The target was a DUF3293 domain-containing protein from Motilimonas pumila.

Target sequence: MLSKLQQNLWQLYQSTVFEWQSSSPDFDDFAIITAHNPRGNVCCAEENMLLHQQFLQELLLGDLRFAPIVGCAPDNSHRELSLAVACDLPYALELARRWQQNAIYWVAQNQLYLYSVLISMPRA

Starting nanobody, numbered sequentially along the chain: QVQLVESGGGLVQAGGSLRLSCAASGSISGINVMGWYRQAPGKQRELVAAITIDGIAAYADSVKGRFTLSRDNAKNTVYLQMNSLKPEDTAVYYCNVRSWDSYWGQGTQVTVSS

Here is the predicted structure of the unmutated complex.
């Protein structure tokens, strides 16, 4: 049974828009992943910064290519630092599980997709 | 096009120190990560250390505590301070810069004698 909290999180994820923090990368397939707020549990700014730094260190050690990108609510009421990561989708899903993220975004052929990871979203 | 100028390699006795530098020039907008890899004879090239534009660094376990990577964004230059050098650190050290694209230096030899 999907909780009301999980339903609200999914709606937030569906409405998110993205802003590049530098020049946009070439149009290849990539994932957008954050380390903020594991399992959807809101963390303080200091904890989220530490999680983000540790995530960067894993990407550096994995020899991955990435670029900063920010996820924003449409009214700009919420901003979440994320990374666009050049990898395949199976790897991106494994990375999201390791970093306890409810969902990630996948970009392919200039289309943005939302994939659930730790949560199972209802059909309706 | 990105040009990388490496310096600081050489011969040193075990326990000694060296400082490598790598300056990037050319089309450098968008460079996020700079760092160093090394390749010993008969081995695959391995990451030594890398650092983001915001100063977040990561180190291979084999060099942690002995090597320090720092970055001067105004000069687009990274410095690798290598202390407590061991014979197994002997390798060609390659500067690498990356974001979506990856660029490599020509390599500089570091030789640590016992």
């Amino acid at each position: 049974m999907l909780s009301k909290l999980q339903q609200n999180l999914w709606q937030l994820y569906q409405s998110t828009v993205f802003e590049w923090q530098s020049s946009s990368p070439d149009f290849d397939d990539f994932a957008i992943i954050t380390a903020h707020n594991p399992r959807g549990n809101v963390c303080c700014a200091e904890e989220n910064m530490l999680l983000h730094q540790q995530f960067l260190q894993e990407l550096l050690l994995g020899d991955l290519r990435f670029a900063p990108i920010v996820g924003c609510a449409p009214d700009n009421s919420h901003r979440e630092l994320s990374l666009a990561v050049a990898c395949d989708l199976p790897y991106a899903l494994e990375l999201a599980r390791r970093w306890q993220q409810n969902a990630i975004y996948w970009v392919a052929q200039n289309q943005l997709y939302l994939y659930s990871v730790l949560i199972s979203m209802p059909r309706a | 096009q990105v040009q990388l100028v490496e310096s600081g390699g050489g011969l040193v006795q075990a326990g000694g120190s060296l400082r490598l530098s790598c300056a990037a020039s050319g089309s450098i907008s968008g460079i996020n990560v700079m760092g160093w890899y090394r390749q010993a004879p008969g081995k695959q090239r391995e990451l030594v250390a890398a650092i983001t534009i915001d100063g977040i660094a990561a180190y291979a376990d084999s060099v942690k505590g002995r090597f320090t990577l720092s970055r001067d964004n105004a000069k687009n230059t990274v410095y690798l301070q290598m202390n407590s050098l061991k014979p197994e650190d002997t390798a060609v050290y390659y500067c690498n810069v990356r974001s979506w694209d990856s660029y490599w230096g020509q390599g500089t030899q570091v030789t640590v004698s016992s």

All structures and binding outcomes here were predicted by computer, and none was measured.

The first round put tyrosine in place of Val33, in the binder's CDR1, and the predicted effect was detrimental. The valine had rested against the target's Leu60 and Phe66. Tyrosine kept both contacts and added a hydrogen bond to the Phe66 backbone, while the binder's Asn32 and Trp100 picked up the target's Pro68 and Ser23. However, the target's Asp63 lost its hydrogen bond with the binder's Tyr37 and its salt bridge with the binder's Arg98. The larger ring probably nudged the binder away from that polar anchor. The starting design remained the running best.

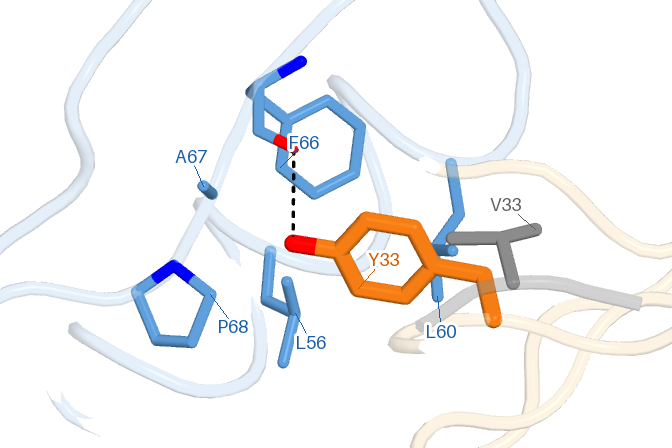
Tyrosine in place of Val33, with the old side chain in gray, the new one in orange and the target's Leu56, Leu60, Phe66, Ala67 and Pro68 in blue. Dashes in these pictures mark polar contacts in a single prediction; some don't hold up in repeat predictions, and the text doesn't count them.

With histidine in place of Tyr59, in CDR2, the variant was expected to bind on par with the running best. Either ring only grazed the target's Leu61, so there was presumably little to gain or lose. The tyrosine stayed.

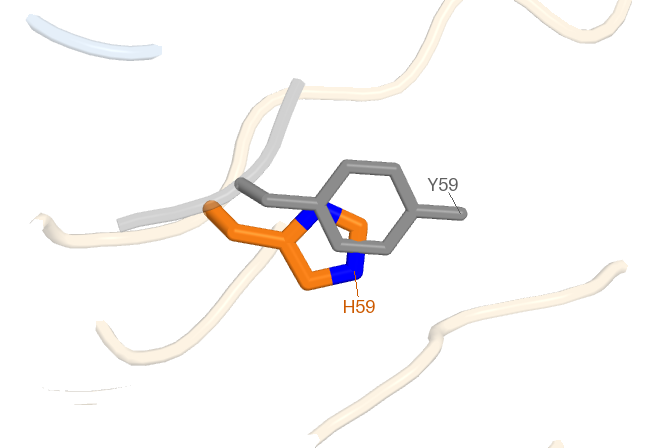
Histidine in place of Tyr59, with no target residue near enough to be drawn.

When it came to tyrosine in place of Ala50, also in CDR2, predicted binding got worse. The alanine's methyl group had sat against the target's Leu60, whereas the tyrosine lay on Pro74 and Asp75, with the binder docked differently. I took this to mean that the original interface had no room for a ring there. The change was dropped.

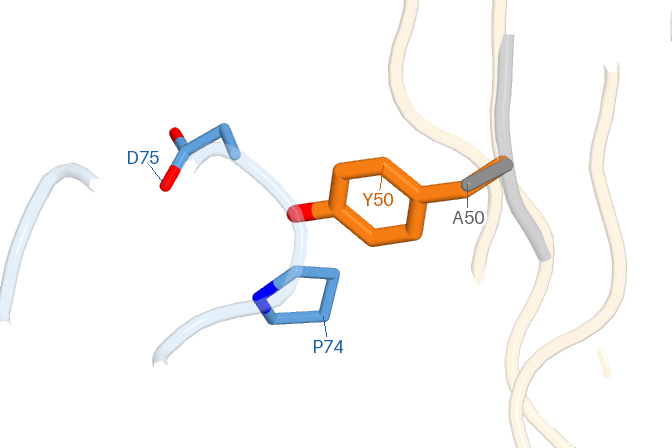
Tyrosine in place of Ala50 by the target's Pro74 and Asp75, with the old binder superimposed on the new pose.

Carrying isoleucine in place of Thr52 in CDR2 and asparagine in place of Ser102 in CDR3, the binder was predicted to bind far worse than the running best. The threonine had touched the target's Leu60, but the isoleucine met Leu56 as the binder slid. Asn102 brushed the target's Asp63, where the serine had had no lasting partner. The binder's Asn32 gained contacts with the target's Ser22 and Ala67, but its Tyr37 left Asp63 for the Leu60 backbone, and its Ala57 lost a backbone hydrogen bond to the target's Gln57. Those broken anchors may explain the loss, though neither change could be blamed alone. Both were discarded.

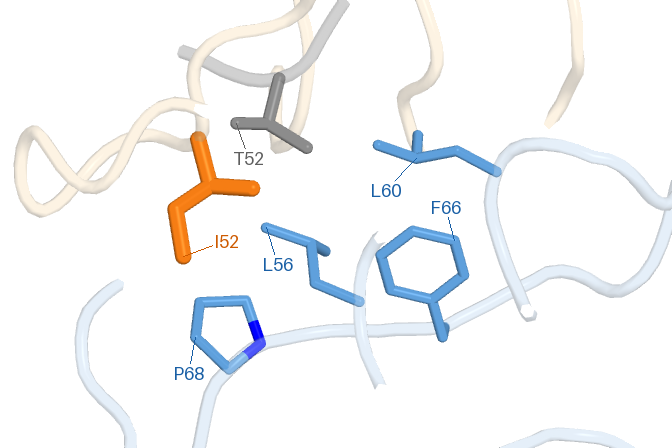
Isoleucine in place of Thr52, with the target's Leu56, Leu60, Phe66 and Pro68.

Round five tested tyrosine in place of Asp101 and glutamate in place of Ser102, both in CDR3, and the computed effect was inconsequential. The aspartate had only skimmed the target's Arg65, while the tyrosine hydrogen-bonded to the target's Asp26. The binder's Arg98 also gained contacts with the target's Leu64 backbone and Arg65, and its Trp100 with Ala84. Glu102, however, brought a negative charge close to the target's Asp63. Repulsion may have cancelled the gains, and the pair was not kept.

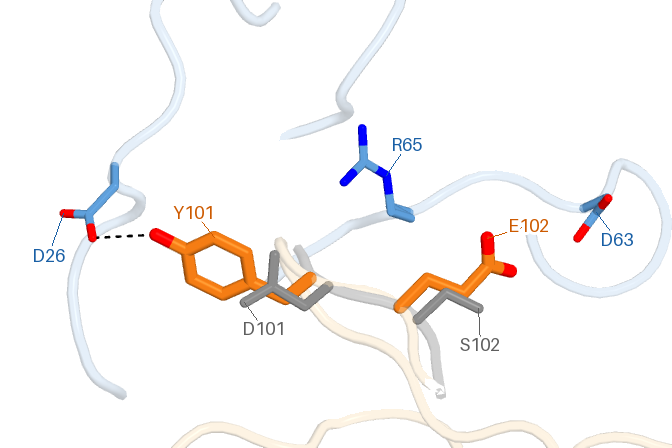
Tyrosine in place of Asp101 and glutamate in place of Ser102, with the target's Asp26, Asp63 and Arg65.

The variant with tyrosine in place of Gly30, in CDR1, was likewise expected to match the running best. Glycine had made no consistent contact, and the ring reached the target's Ser22. A small polar loop residue offers little hydrophobic surface to bury, which may be why the contact earned nothing. The glycine stayed.

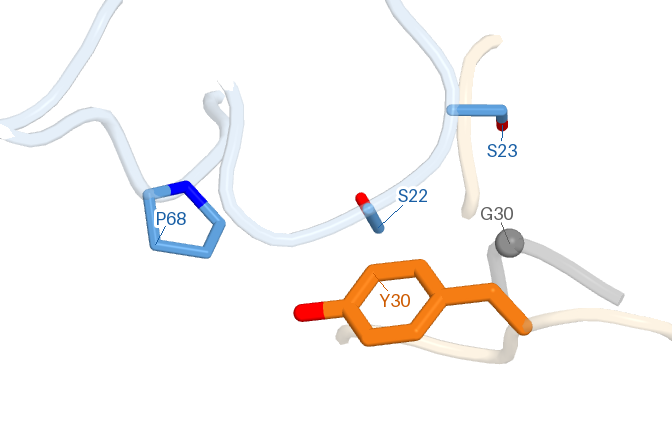
Tyrosine in place of Gly30, with the target's Ser22, Ser23 and Pro68.

As for glutamine in place of Ile56 together with tryptophan in place of Tyr59, both in CDR2, predicted binding got far worse. The isoleucine had lain against Gln53 and Leu56 on a target helix, and the tyrosine had been at the fringe, by Leu61. The variant could not be placed reliably on the target, so there were no new contacts to read. Losing the hydrophobic isoleucine seemed the likelier cause, but this pair could not prove it. Neither change was kept.

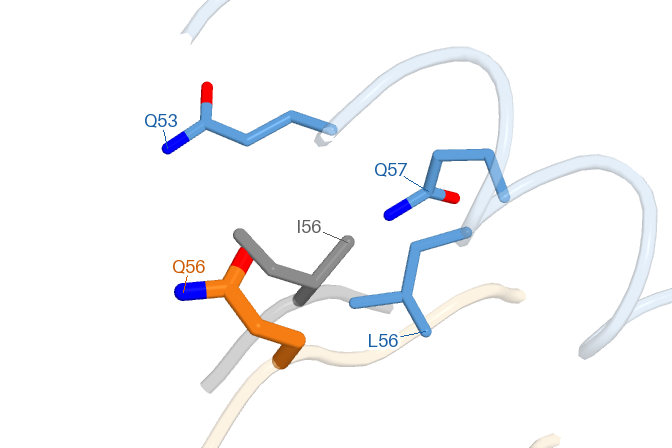
Glutamine in place of Ile56, with the target's Gln53, Leu56 and Gln57.

Carrying only lysine in place of Ile56, the binder was modelled as binding far worse than the running best, again without a trustworthy docking. This time the loss belonged to that position alone. A flexible, charged side chain was probably a poor substitute for a branched hydrocarbon against the target's Leu56 and the stem of Gln53. The isoleucine was retained.

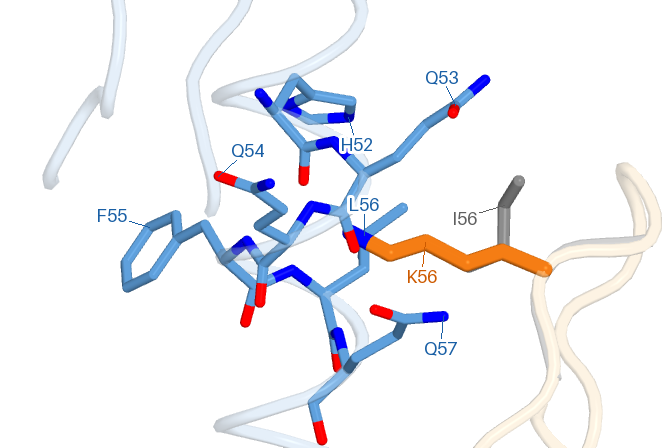
Lysine in place of Ile56, superimposed on the earlier design's pose beside the target's His52 through Gln57.

Round nine combined tryptophan in place of Ala50 with valine in place of Trp100, in CDR3, and the prediction was severely detrimental. Ala50 had touched the target's Leu60, while Trp100 had covered Pro25 and Ala67 and made a backbone hydrogen bond to Arg65. In the variant the binder settled elsewhere, with Trp50 on the target's Ser15 and Pro74 and Val100 on Val107. This echoed the earlier ring at position 50, although the valine may have contributed. The starting design was still the running best.

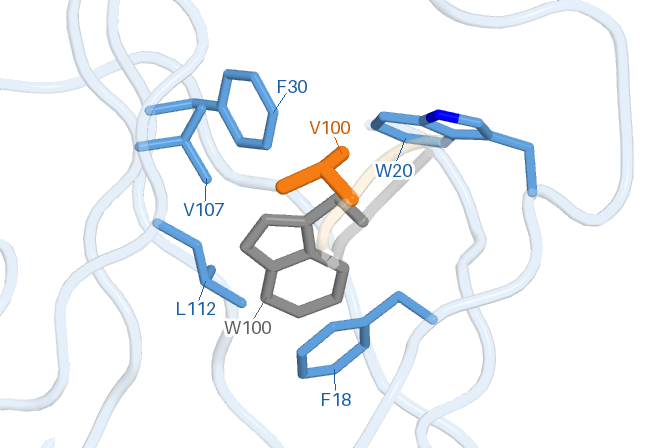
Valine in place of Trp100 among the target's Phe18, Trp20, Phe30, Val107 and Leu112, with the old binder superimposed on the new pose.

With tyrosine in place of Asn32, in CDR1, the variant was expected to bind more strongly than the running best. The asparagine had hardly reached the target's Phe66. The tyrosine lay against Leu56, Phe66 and Pro68, bridging the target's helix and the neighbouring strand. That nonpolar patch plausibly suited an aromatic ring better than a short amide, and no established contact was given up. This variant became the running best.

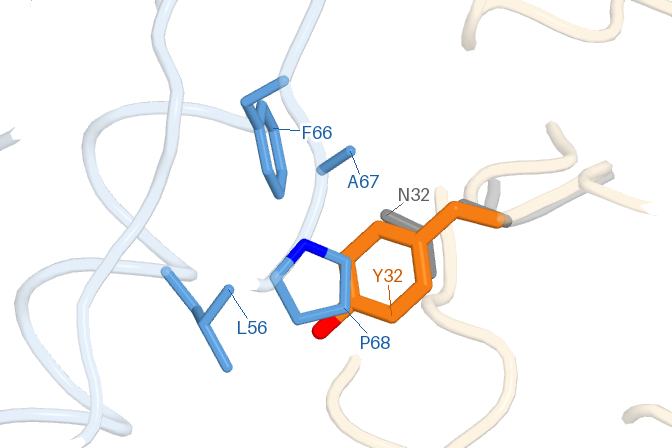
Tyrosine in place of Asn32, with the target's Leu56, Phe66, Ala67 and Pro68.

When it came to isoleucine in place of Thr52 along with valine in place of Tyr59, predicted binding got worse. Where the threonine had touched the target's Leu60, the isoleucine touched Leu56 and Phe66 as well, and Val59 stayed as marginal to Leu61 as the tyrosine had been. The contacts did not explain the loss. Isoleucine at 52 had now appeared in two weaker variants, though never alone. Both changes were dropped.

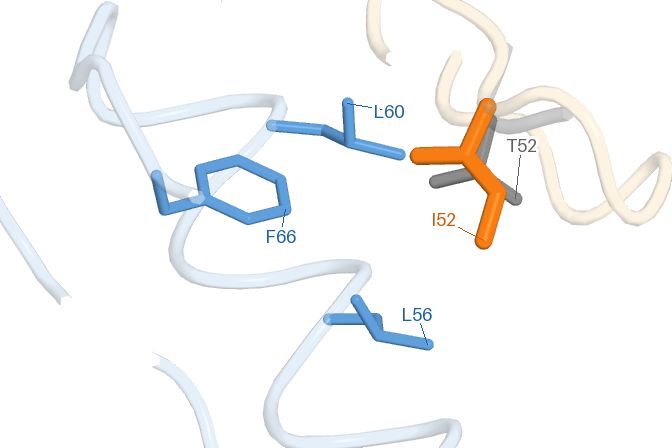
Isoleucine in place of Thr52, with the target's Leu56, Leu60 and Phe66.

Carrying tyrosine in place of Ile31 in CDR1 and leucine in place of Trp100 in CDR3, the binder was predicted to bind better than the running best. Ile31 had had no stable partner, whereas Tyr31 spread across the target's Phe66, Ala67 and Pro68. Leu100 gave up the tryptophan's contact with Pro25 and its backbone hydrogen bond to Arg65, and nestled against the target's Asp26 and Phe27. The binder's Arg98 gained a hydrogen bond to the target's Leu59 backbone, while its Tyr32 let go of Leu56. Both new side chains found nonpolar surface, so either or both could have helped. The two were carried forward with Tyr32 as the new running best.

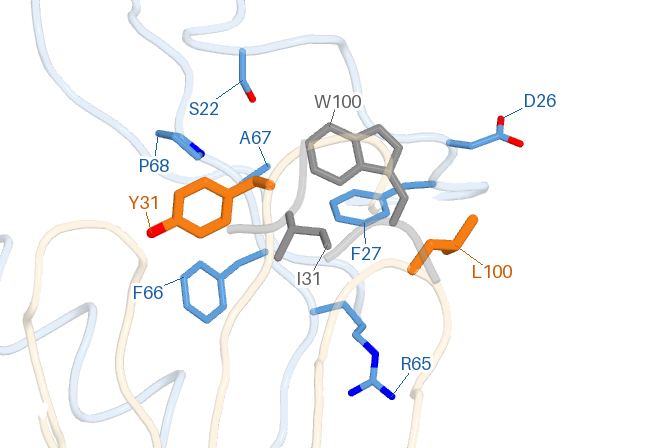
Tyrosine in place of Ile31 and leucine in place of Trp100, with the target's Ser22, Asp26, Phe27 and Arg65 through Pro68.

Round thirteen restored asparagine in place of Tyr32, and the computed effect was detrimental. In this background neither side chain held a persistent contact with the target, so the visible differences lay elsewhere. The binder's Leu100 gained a contact with the target's Pro25 and a backbone hydrogen bond to Arg65, but its Arg98 lost its hold on the Leu59 backbone and on Leu60. Tyr32 may therefore have helped indirectly, by shaping how the loops sat. It was kept.

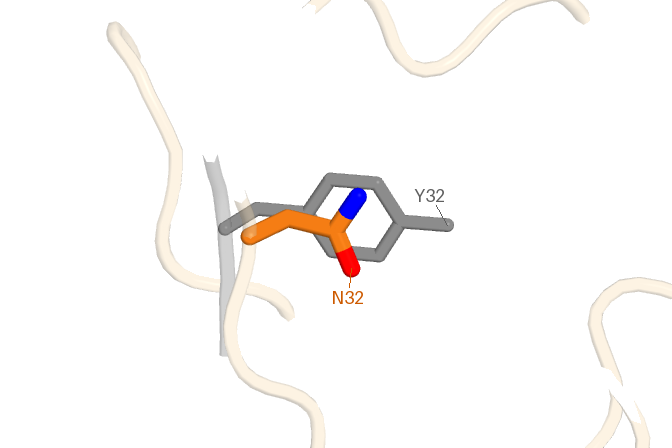
Asparagine in place of Tyr32, with no target residue near enough to be drawn.

The variant with histidine in place of Ala57 and phenylalanine in place of Tyr59, both in CDR2, was expected to bind far more weakly than the running best. His57 kept the alanine's backbone hydrogen bond to the target's Gln57, and Phe59 grazed Leu61 just as the tyrosine had. Nothing in those contacts accounted for so large a drop, and the two changes could not be separated. Neither was adopted.

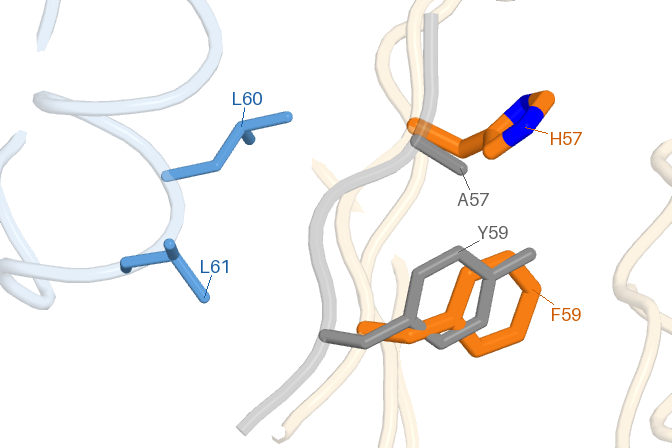
Histidine in place of Ala57 and phenylalanine in place of Tyr59, with the target's Leu60 and Leu61.

As for glutamate in place of Asp101, in CDR3, predicted binding stayed where it was. The aspartate had made only a glancing contact with the target's Arg65, and the longer glutamate found no regular partner. The charge was conserved and the position seemed peripheral, so the aspartate stayed.

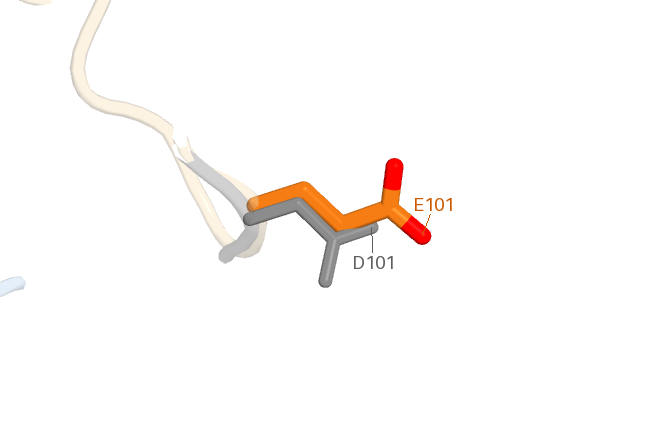
Glutamate in place of Asp101, with no target residue near enough to be drawn.

Carrying isoleucine in place of Tyr31 and methionine in place of Ala50, the binder was modelled as binding far worse than the running best. The tyrosine had covered the target's Phe66, Ala67 and Pro68, and the alanine had fitted against Leu60, but the variant found no convincing position on the target. Earlier designs had docked with Ile31, so I suspected crowding by the methionine, though the lost ring may have mattered too. Both changes were rejected.

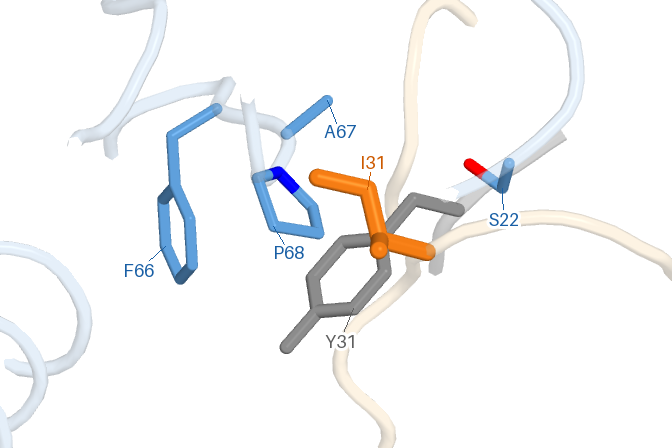
Isoleucine in place of Tyr31, superimposed on the earlier design's pose by the target's Ser22, Phe66, Ala67 and Pro68.

Round seventeen put alanine in place of Ile56, and the predicted effect was severely detrimental. The isoleucine had lain along the target's Gln53, Leu56 and Gln57, while the alanine scarcely reached Leu56 and Leu60. The binder's Ala50 and Arg98 also lost their close contact with the target's Leu60. Taken with the lysine and glutamine variants, this suggested that the position needed both nonpolar character and enough bulk to fill the space. The isoleucine stayed.

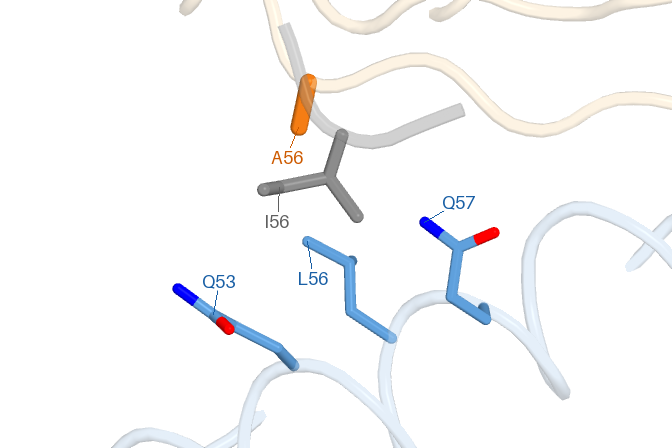
Alanine in place of Ile56, with the target's Gln53, Leu56 and Gln57.

The best design overall was the one from round twelve, which differed from the start by Tyr31, Tyr32 and Leu100. It was predicted to bind far better than the starting nanobody, although confidence in its modelled interface was only moderate.

Final sequence: QVQLVESGGGLVQAGGSLRLSCAASGSISGYYVMGWYRQAPGKQRELVAAITIDGIAAYADSVKGRFTLSRDNAKNTVYLQMNSLKPEDTAVYYCNVRSLDSYWGQGTQVTVSS

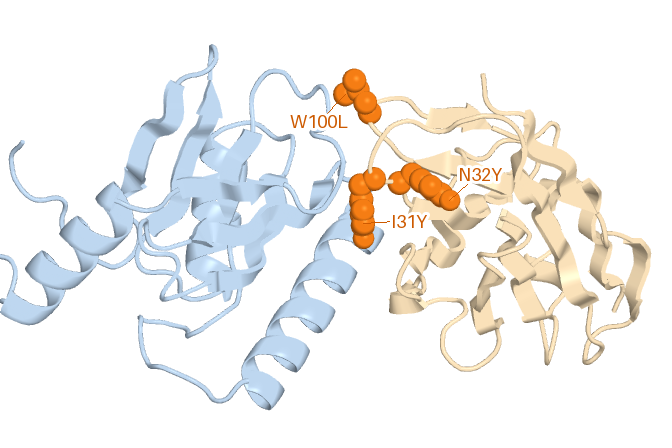
The final complex, with the target in pale blue, the binder in pale orange and the side chains that differ from the start as orange spheres.

What the predictions favored against this target was a close, largely nonpolar fit to the helix running from Gln53 to Leu61. The binder's Val33, Ala50, Thr52 and Ala58 gathered around the target's Leu60, with the framework's Leu47 against Leu61 and the Ala57 backbone hydrogen-bonded to the target's Gln57. Binder position 56 wanted a substantial hydrophobic side chain such as isoleucine. Aromatic rings were favored in CDR1, with Tyr31 on the target's Phe66 to Pro68 strand and Tyr32 apparently in a supporting role. Leucine at binder position 100 suited the target's Phe27, though it was tested only alongside Tyr31.

The polar anchor was the target's loop from Asp63 to Arg65. The binder's Tyr37 hydrogen-bonded to Asp63, and its Arg98 formed a salt bridge there while bonding to the backbone of the target's Leu59, Leu60 and Leu64, despite lying near the like-charged Arg65. The binder's Ser102 and the backbone of its Ser99 hydrogen-bonded to that arginine.

The predictions argued against a ring at binder position 33, anything bulky at 50, and a charged, polar or tiny residue at 56. Isoleucine at 52 and histidine at 57 were suspect, though neither was tested alone, and single changes at 30, 59 and 101 made little difference. New contacts were not worth having when they cost the grip on the target's Leu60 or Asp63.